Student: The target is a bacterial coenzyme Q-binding protein COQ10 START domain-containing protein.

Target sequence: MHKTNSIIMQAPKMAIFETAANLELWPKILPHYRYIHYLDRSPNCNVVVMAAKRSGIPISWTSEQVIDAEKVEIRFHHLKAFTKGMRVVWTFHDTPGGIRVEIMHDLQFRMKFLAPIADMIIGGFFIHNIANKTLRCMKAYVEARANKVAA

Starting minibinder: HEEEEEEEEEEEEEEELEDLKDHVRELARGLKKMAAEPGEPTPESRARARGQVSIFSALAKMLKSVAPEVAKELKDAVEELRKRYLQ

The predicted pose of the binder on its target:
Amino acid sequence: MHKTNSIIMQAPKMAIFETAANLELWPKILPHYRYIHYLDRSPNCNVVVMAAKRSGIPISWTSEQVIDAEKVEIRFHHLKAFTKGMRVVWTFHDTPGGIRVEIMHDLQFRMKFLAPIADMIIGGFFIHNIANKTLRCMKAYVEARANKVAA
Amino acid sequence: HEEEEEEEEEEEEEEELEDLKDHVRELARGLKKMAAEPGEPTPESRARARGQVSIFSALAKMLKSVAPEVAKELKDAVEELRKRYLQ
Repeated sequence: MHKTNSIIMQAPKMAIFETAANLELWPKILPHYRYIHYLDRSPNCNVVVMAAKRSGIPISWTSEQVIDAEKVEIRFHHLKAFTKGMRVVWTFHDTPGGIRVEIMHDLQFRMKFLAPIADMIIGGFFIHNIANKTLRCMKAYVEARANKVAA
Repeated sequence: HEEEEEEEEEEEEEEELEDLKDHVRELARGLKKMAAEPGEPTPESRARARGQVSIFSALAKMLKSVAPEVAKELKDAVEELRKRYLQ
């Protein structure tokens, strides 16, 4: 399973990167996130329980988060349960219209027979909607802050 | 050697299937909760339910051979949604 979501944000790249990396901010600015709970915390590598909802259906997962300031990337690796092994990468690209923020989800299932079932649930129903809403809400937040500074 | 590796692969596959069943049970509970939401159906909630009934009916059919009890739970939840929004 491989899914990519993207959006253009008209704000400074590093402001977007720092906002995306700061998971404590997520429940405050992303209404579909219920809570964030750190199990292990350091400046650039965290283990975190992330909890969201999709149309009233709660979902949570446990991830290792790596914040890579040199590459300007944020990477997640799911540590357990059905999505164990999923890799998530946030990338930030300069374009003439602003910063293209891209979220890639990649998961290889052990039982190939289950892959179509898993793709329907995870890729179609949850990832597409949660990732798109995250990008839309984060865009609104960072652009509003950029406009206030410019004003 | 190979027997130990084969046993570990079988345990991981069984765990993956059990994790899938748990995820589907959570999904079915979520669908039942949506079917119990108060208020009159709207064009938006009917469209949402139509899409959810379509995709999760197909999922229940796919699960029938590998997880029949969970497939039934999901099918029942889908029927509650259909009766609430599409009848």

Tutor: All structures and changes in binding discussed here come from computation, not measurement.

Student: What do the binder substitutions L17V and I55M do?

Tutor: Predicted affinity is about the same, so the starting design stays. In the binder's first helix, the smaller V17 trades the target's L114 for M111. In the second helix, I55 only grazes the target's M120, while the longer M55 rests against both M120 and F125. Binder L20 loses the target's L114, so gains and losses may cancel.

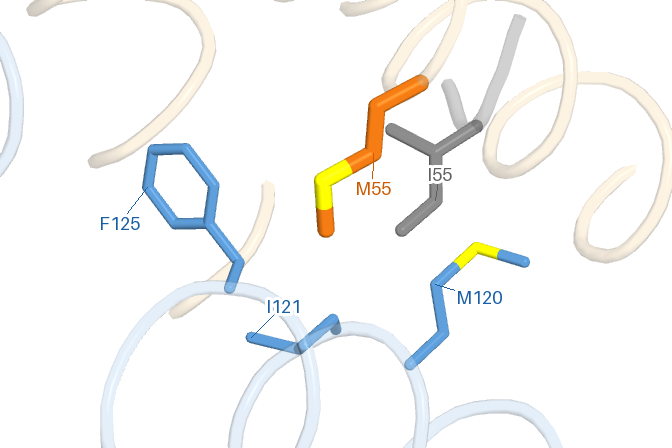
I55M is shown near the target's M120, I121 and F125, with the old side chain gray, the new one orange and target residues blue. Only one of the repeated predictions is pictured each time, with dashes for its possible hydrogen bonds; the description keeps to bonds found in a majority of the models.

Student: What about L27Q with L59A?

Tutor: This mutant is predicted to bind about as tightly as the start, and is not kept. L27 lies against the target's F126, and L59 against its M120 and I121. A polar glutamine and a short alanine might be expected to weaken that packing, but the mutant's pose is uncertain, and the contacts don't explain the result.

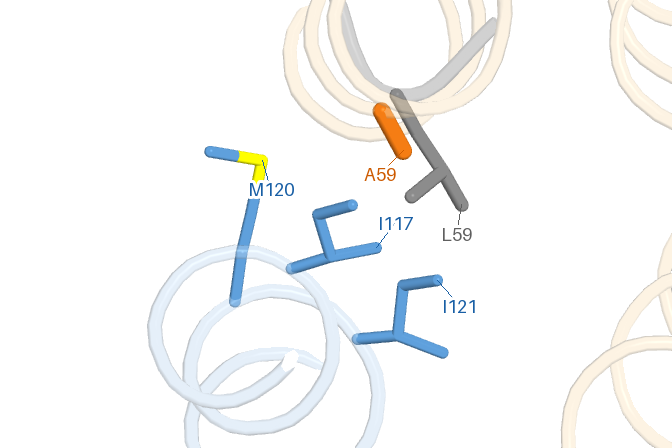
L59A is shown with the target's I117, M120 and I121.

Student: And A58K on its own?

Tutor: Predicted affinity increases, making this the best design so far. Alanine, in the second helix, scarcely reaches the target's M120, whereas lysine lies against it. Its long hydrocarbon stem can probably cover the methionine while the charged tip stays in water. The gain comes even though binder H23 loses touch with the target's I121.

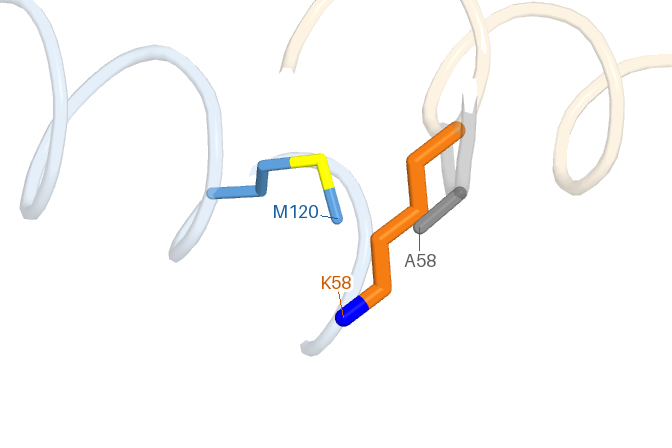
A58K is shown beside the target's M120.

Student: What happens if that design takes K58L and V66M?

Tutor: It is predicted to bind more weakly, so K58 and V66 stay. They contact the target's M120 and F113, respectively. Both replacements are hydrophobic, but that alone does not ensure a fit. The mutant has no reliable pose, and either substitution could be responsible.

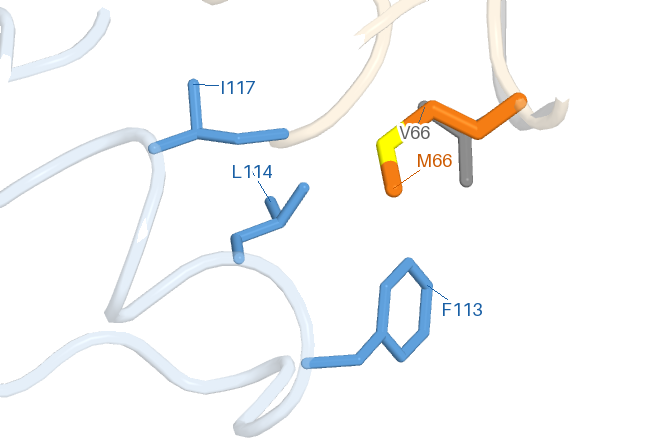
V66M is shown with the target's F113, L114 and I117.

Student: How do L20Y and Q52T fare?

Tutor: Predicted affinity is lower than for the A58K design. L20 sits among the target's hydrophobic F82, L114 and I117, where a tyrosine hydroxyl may find no partner. Q52 hydrogen-bonds to the backbone of the target's S55, which the shorter threonine might not reach. Both ideas are inferences, since the new pose is unclear.

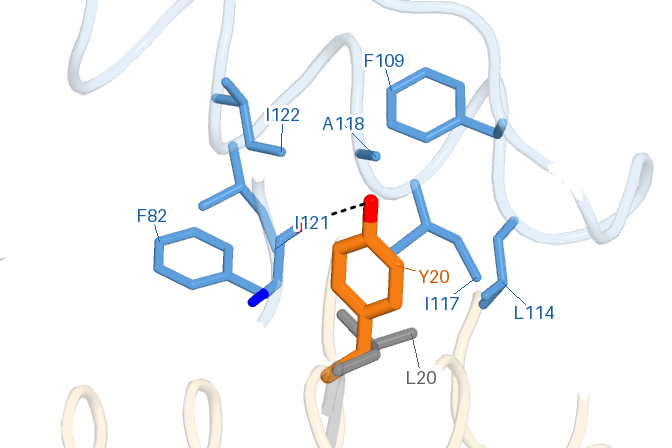
L20Y is shown among target residues including F82, L114, I117 and I121.

Student: Suppose L20Y is paired with E12L instead?

Tutor: Predicted affinity decreases sharply, and the pair is dropped. E12, in the first helix, makes a salt bridge with the target's R110, which leucine cannot form. Again the binder cannot be placed with confidence. L20Y is common to both of these mutants, which casts suspicion on it without isolating it.

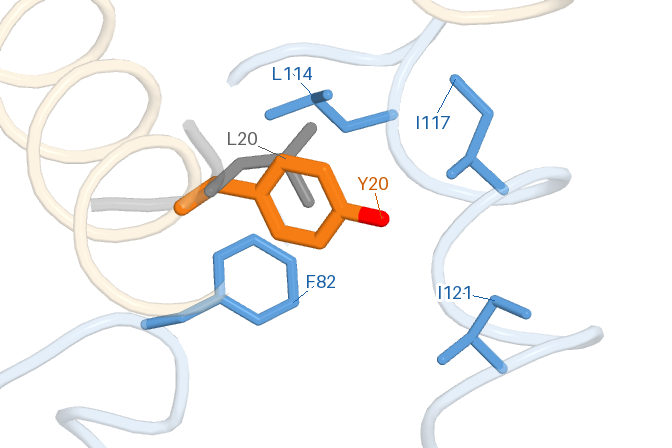
L20Y is shown with the target's F82, L114, I117 and I121.

Student: What is the result of D19I with M34E?

Tutor: The combination is computed to be strongly unfavorable. D19 rests on the target's A81 and F82, and M34, farther along the first helix, on its G56. Glutamate would bring a charge up to a glycine that offers no countercharge, and isoleucine changes both shape and polarity at 19. Without a dependable pose, the cause stays open.

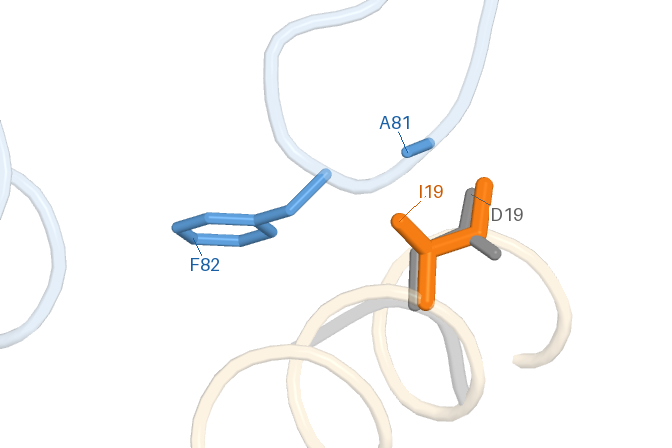
D19I is shown by the target's A81 and F82, with the mutant laid onto the earlier design's pose.

Student: And E12L together with H23F?

Tutor: This mutant is predicted to bind far more tightly and becomes the best design so far. H23 touches only the target's F82, while F23 also reaches its I121 and F126, plausibly because a nonpolar ring suits that hydrophobic patch. L12 gives up the salt bridge but still lies along the target's R110. In the second helix, I55 and F56 gain the target's I121, and L59 its I117, although binder L20 and L27 lose some contacts. The substitutions share the credit, but the salt bridge at 12 appears dispensable.

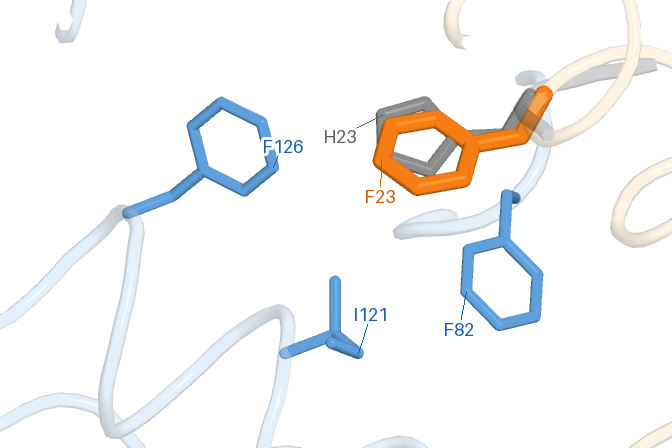
H23F is shown with the target's F82, I121 and F126.

Student: With those in place, what do M34L and I55V do?

Tutor: They leave predicted affinity essentially unchanged and are not carried forward. L34 meets the target's G56 just as methionine does. The smaller V55 keeps the target's F125 but lets go of M120 and I121, while binder L27 shifts from the target's I57 to F126. Both positions seem to tolerate some variation among nonpolar side chains.

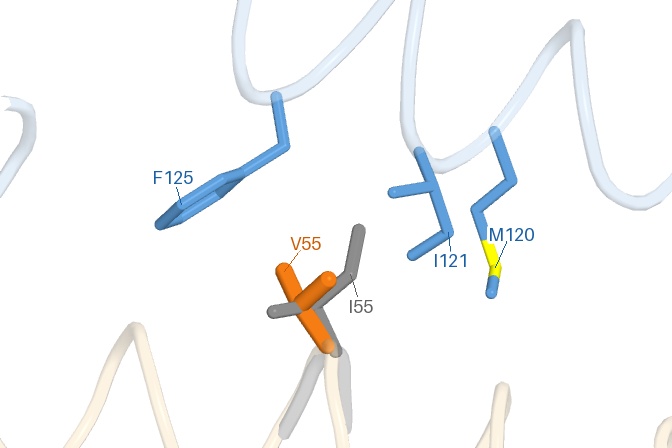
I55V is shown with the target's M120, I121 and F125.

Student: How about L20I and L59E?

Tutor: Predicted affinity is much lower. I20 keeps the target's F82 and adds L114, so it shows no obvious defect. L59 lies on the target's I117, M120 and I121; E59 loses I117 and holds a carboxylate against the other two. Binder I55 also loses the target's I121. Keeping a charge from water is costly, so L59E is the likelier cause, though it is not tested alone.

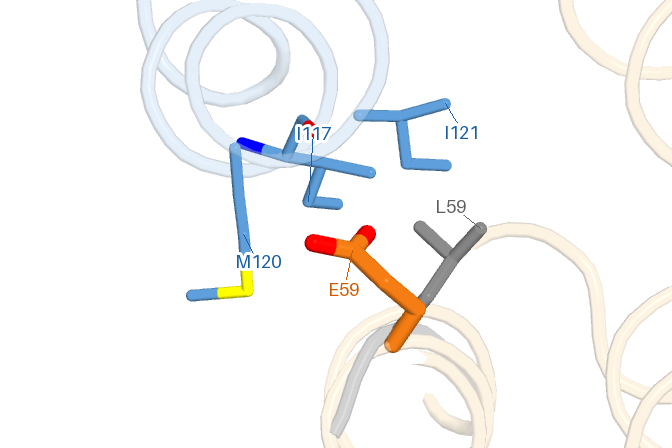
L59E is shown with the target's I117, M120 and I121.

Student: What comes of L31K with F56V?

Tutor: The mutant is predicted to bind much more weakly. L31 and F56, on opposite helices of the binder, both press on the target's I57, and F56 also covers its I121 and F125. Lysine adds charge to this cluster and valine removes a large ring. Either could disrupt it, but the new arrangement is too uncertain to tell.

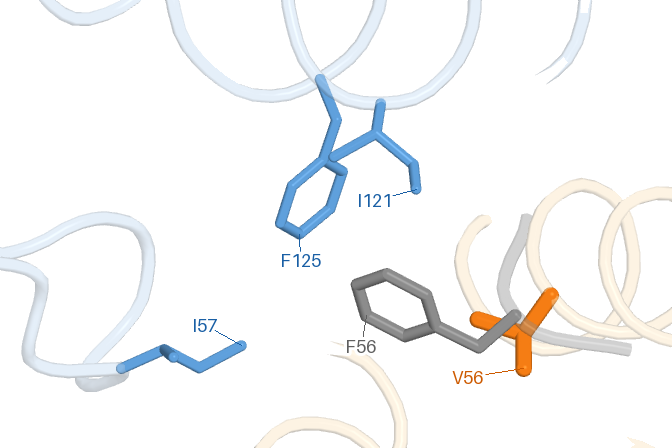
F56V is shown with the target's I57, I121 and F125.

Student: And E13I plus L20R?

Tutor: Predicted affinity decreases steeply here too. E13 contacts the target's M111, and L20 its F82. No trustworthy pose emerges, but arginine at 20 would carry a bulky charged group into hydrophobic surroundings, a plausible penalty. The effect of E13I cannot be separated from it.

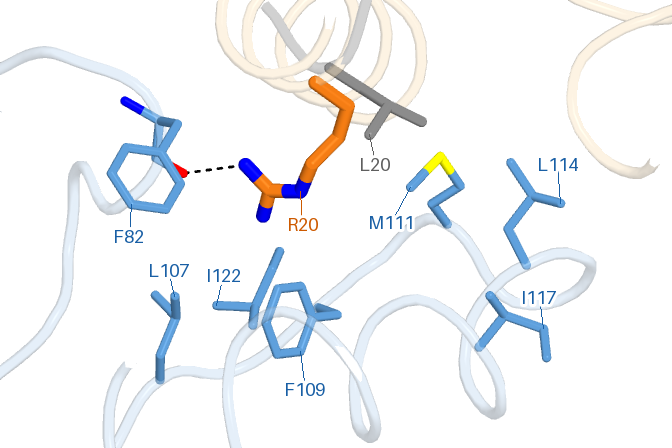
L20R is shown among target residues including F82, M111, L114 and I117.

Student: What about D19L and L27M?

Tutor: The pair is computed to be unfavorable, so the design with L12 and F23 stands. L19 touches the target's A81 and F82, as aspartate does. M27 leaves the target's I57 for I121 and F126, and binder L20 gains the target's I117. These contacts don't account for the decrease.

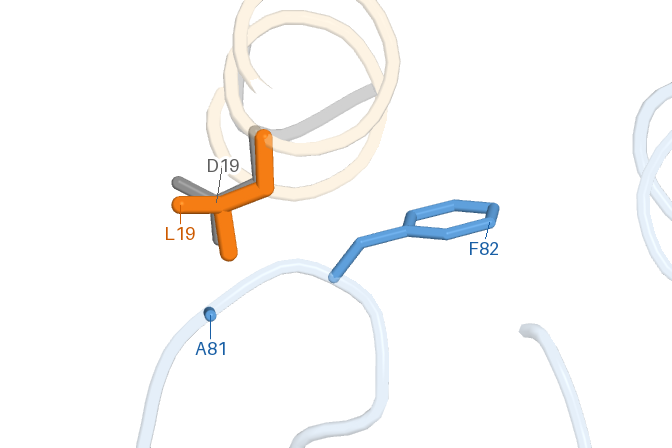
D19L is shown with the target's A81 and F82.

Student: What do G30A and M34I do?

Tutor: Predicted affinity is higher, and this is now the best design so far. G30 has no lasting contact with the target, while A30 just brushes its I57 and P58. I34 keeps methionine's contact with the target's G56. Alanine favors a helix more than glycine does, so it may steady the first helix, but the small contact changes don't settle which substitution matters.

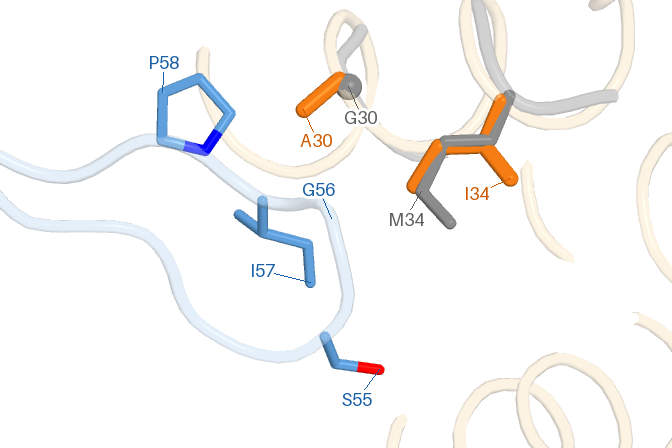
M34I and G30A are shown with the target's S55, G56, I57 and P58.

Student: How does that design respond to F23M and Q52N?

Tutor: It is predicted to bind more tightly, and both are kept. Yet M23 retains only the target's F82, giving up I121 and F126. N52 preserves the hydrogen bond to the backbone of the target's S55 but loses glutamine's additional bond to that residue. Elsewhere, binder E15 gains a salt bridge with the target's K84, E13 reaches the target's R110, and L27 moves from the target's I57 to F126. The benefit may lie in this readjustment, since the local contacts don't explain it.

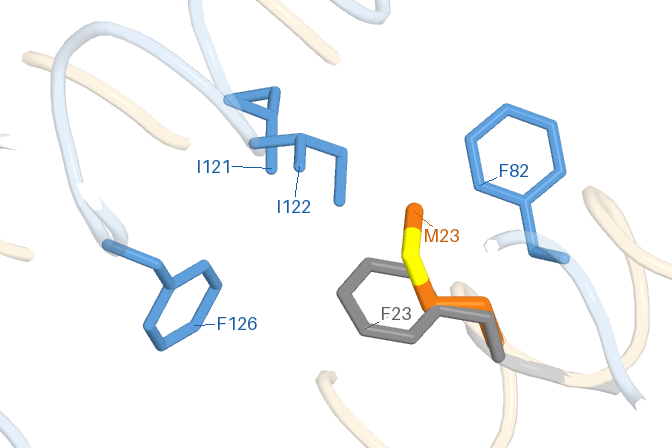
F23M is shown with the target's F82, I121, I122 and F126.

Student: And L20F alone?

Tutor: Predicted affinity holds about level, so L20 stays. F20 keeps the target's F82 and I117 and adds L114, and binder M23 gains the target's I122. Meanwhile, binder E9, L59 and M62 lose the target's R110, I117 and P116, respectively. A ring evidently fits, suggesting that any trouble with tyrosine comes from its hydroxyl more than its bulk.

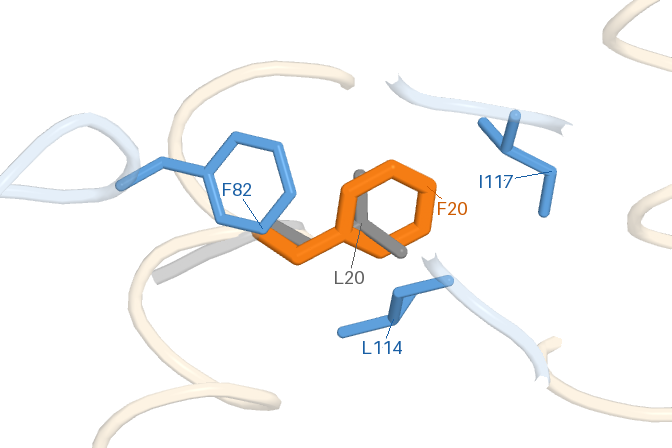
L20F is shown with the target's F82, L114 and I117.

Student: Which design is best overall?

Tutor: The one carrying E12L, H23M, G30A, M34I, Q52N and A58K. Its modelled interface is confident, and it is predicted to bind far more tightly than the start.

Its sequence: HEEEEEEEEEELEEEELEDLKDMVRELARALKKIAAEPGEPTPESRARARGNVSIFSKLAKMLKSVAPEVAKELKDAVEELRKRYLQ

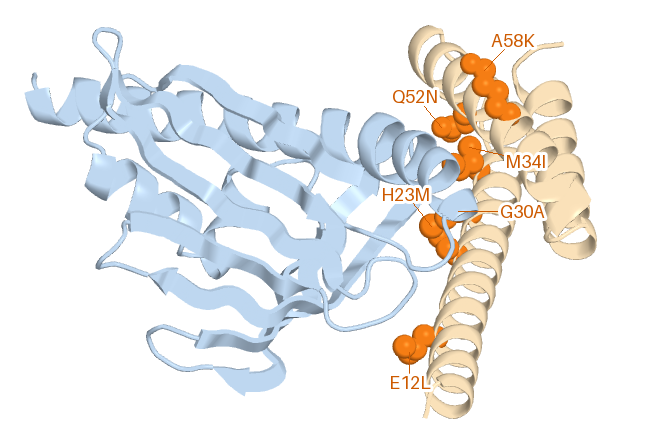
The final complex is shown with the target pale blue, the binder pale orange and side chains that differ from the start as orange spheres.

Student: So what does this target want from a binder?

Tutor: The predictions favor a nonpolar face spanning both helices. Binder I55, F56, L59, M62 and V66 cover the target's helical surface from F113 to F125. Binder positions 20 and 23 meet the target's F82, with leucine or phenylalanine suiting 20, and methionine or phenylalanine appearing in the better designs at 23. L27 meets the target's F126, while L31 and I34 lie on its I57 and G56, with alanine at 30 nearby.

Around that face, the predictions favor lysine at 58 over the target's M120 and an amide at 52 for the backbone of its S55. Binder E9 and E15 pair with the target's R110 and K84, and E16 hydrogen-bonds to the backbone of its R110 and M111, though none of these glutamates is varied.

The predictions argue against charge at 20, 31, 34 or 59, tyrosine at 20, a small side chain at 56 and hydrophobic replacements for D19. Each warning comes from paired substitutions, often with uncertain poses, so all are provisional.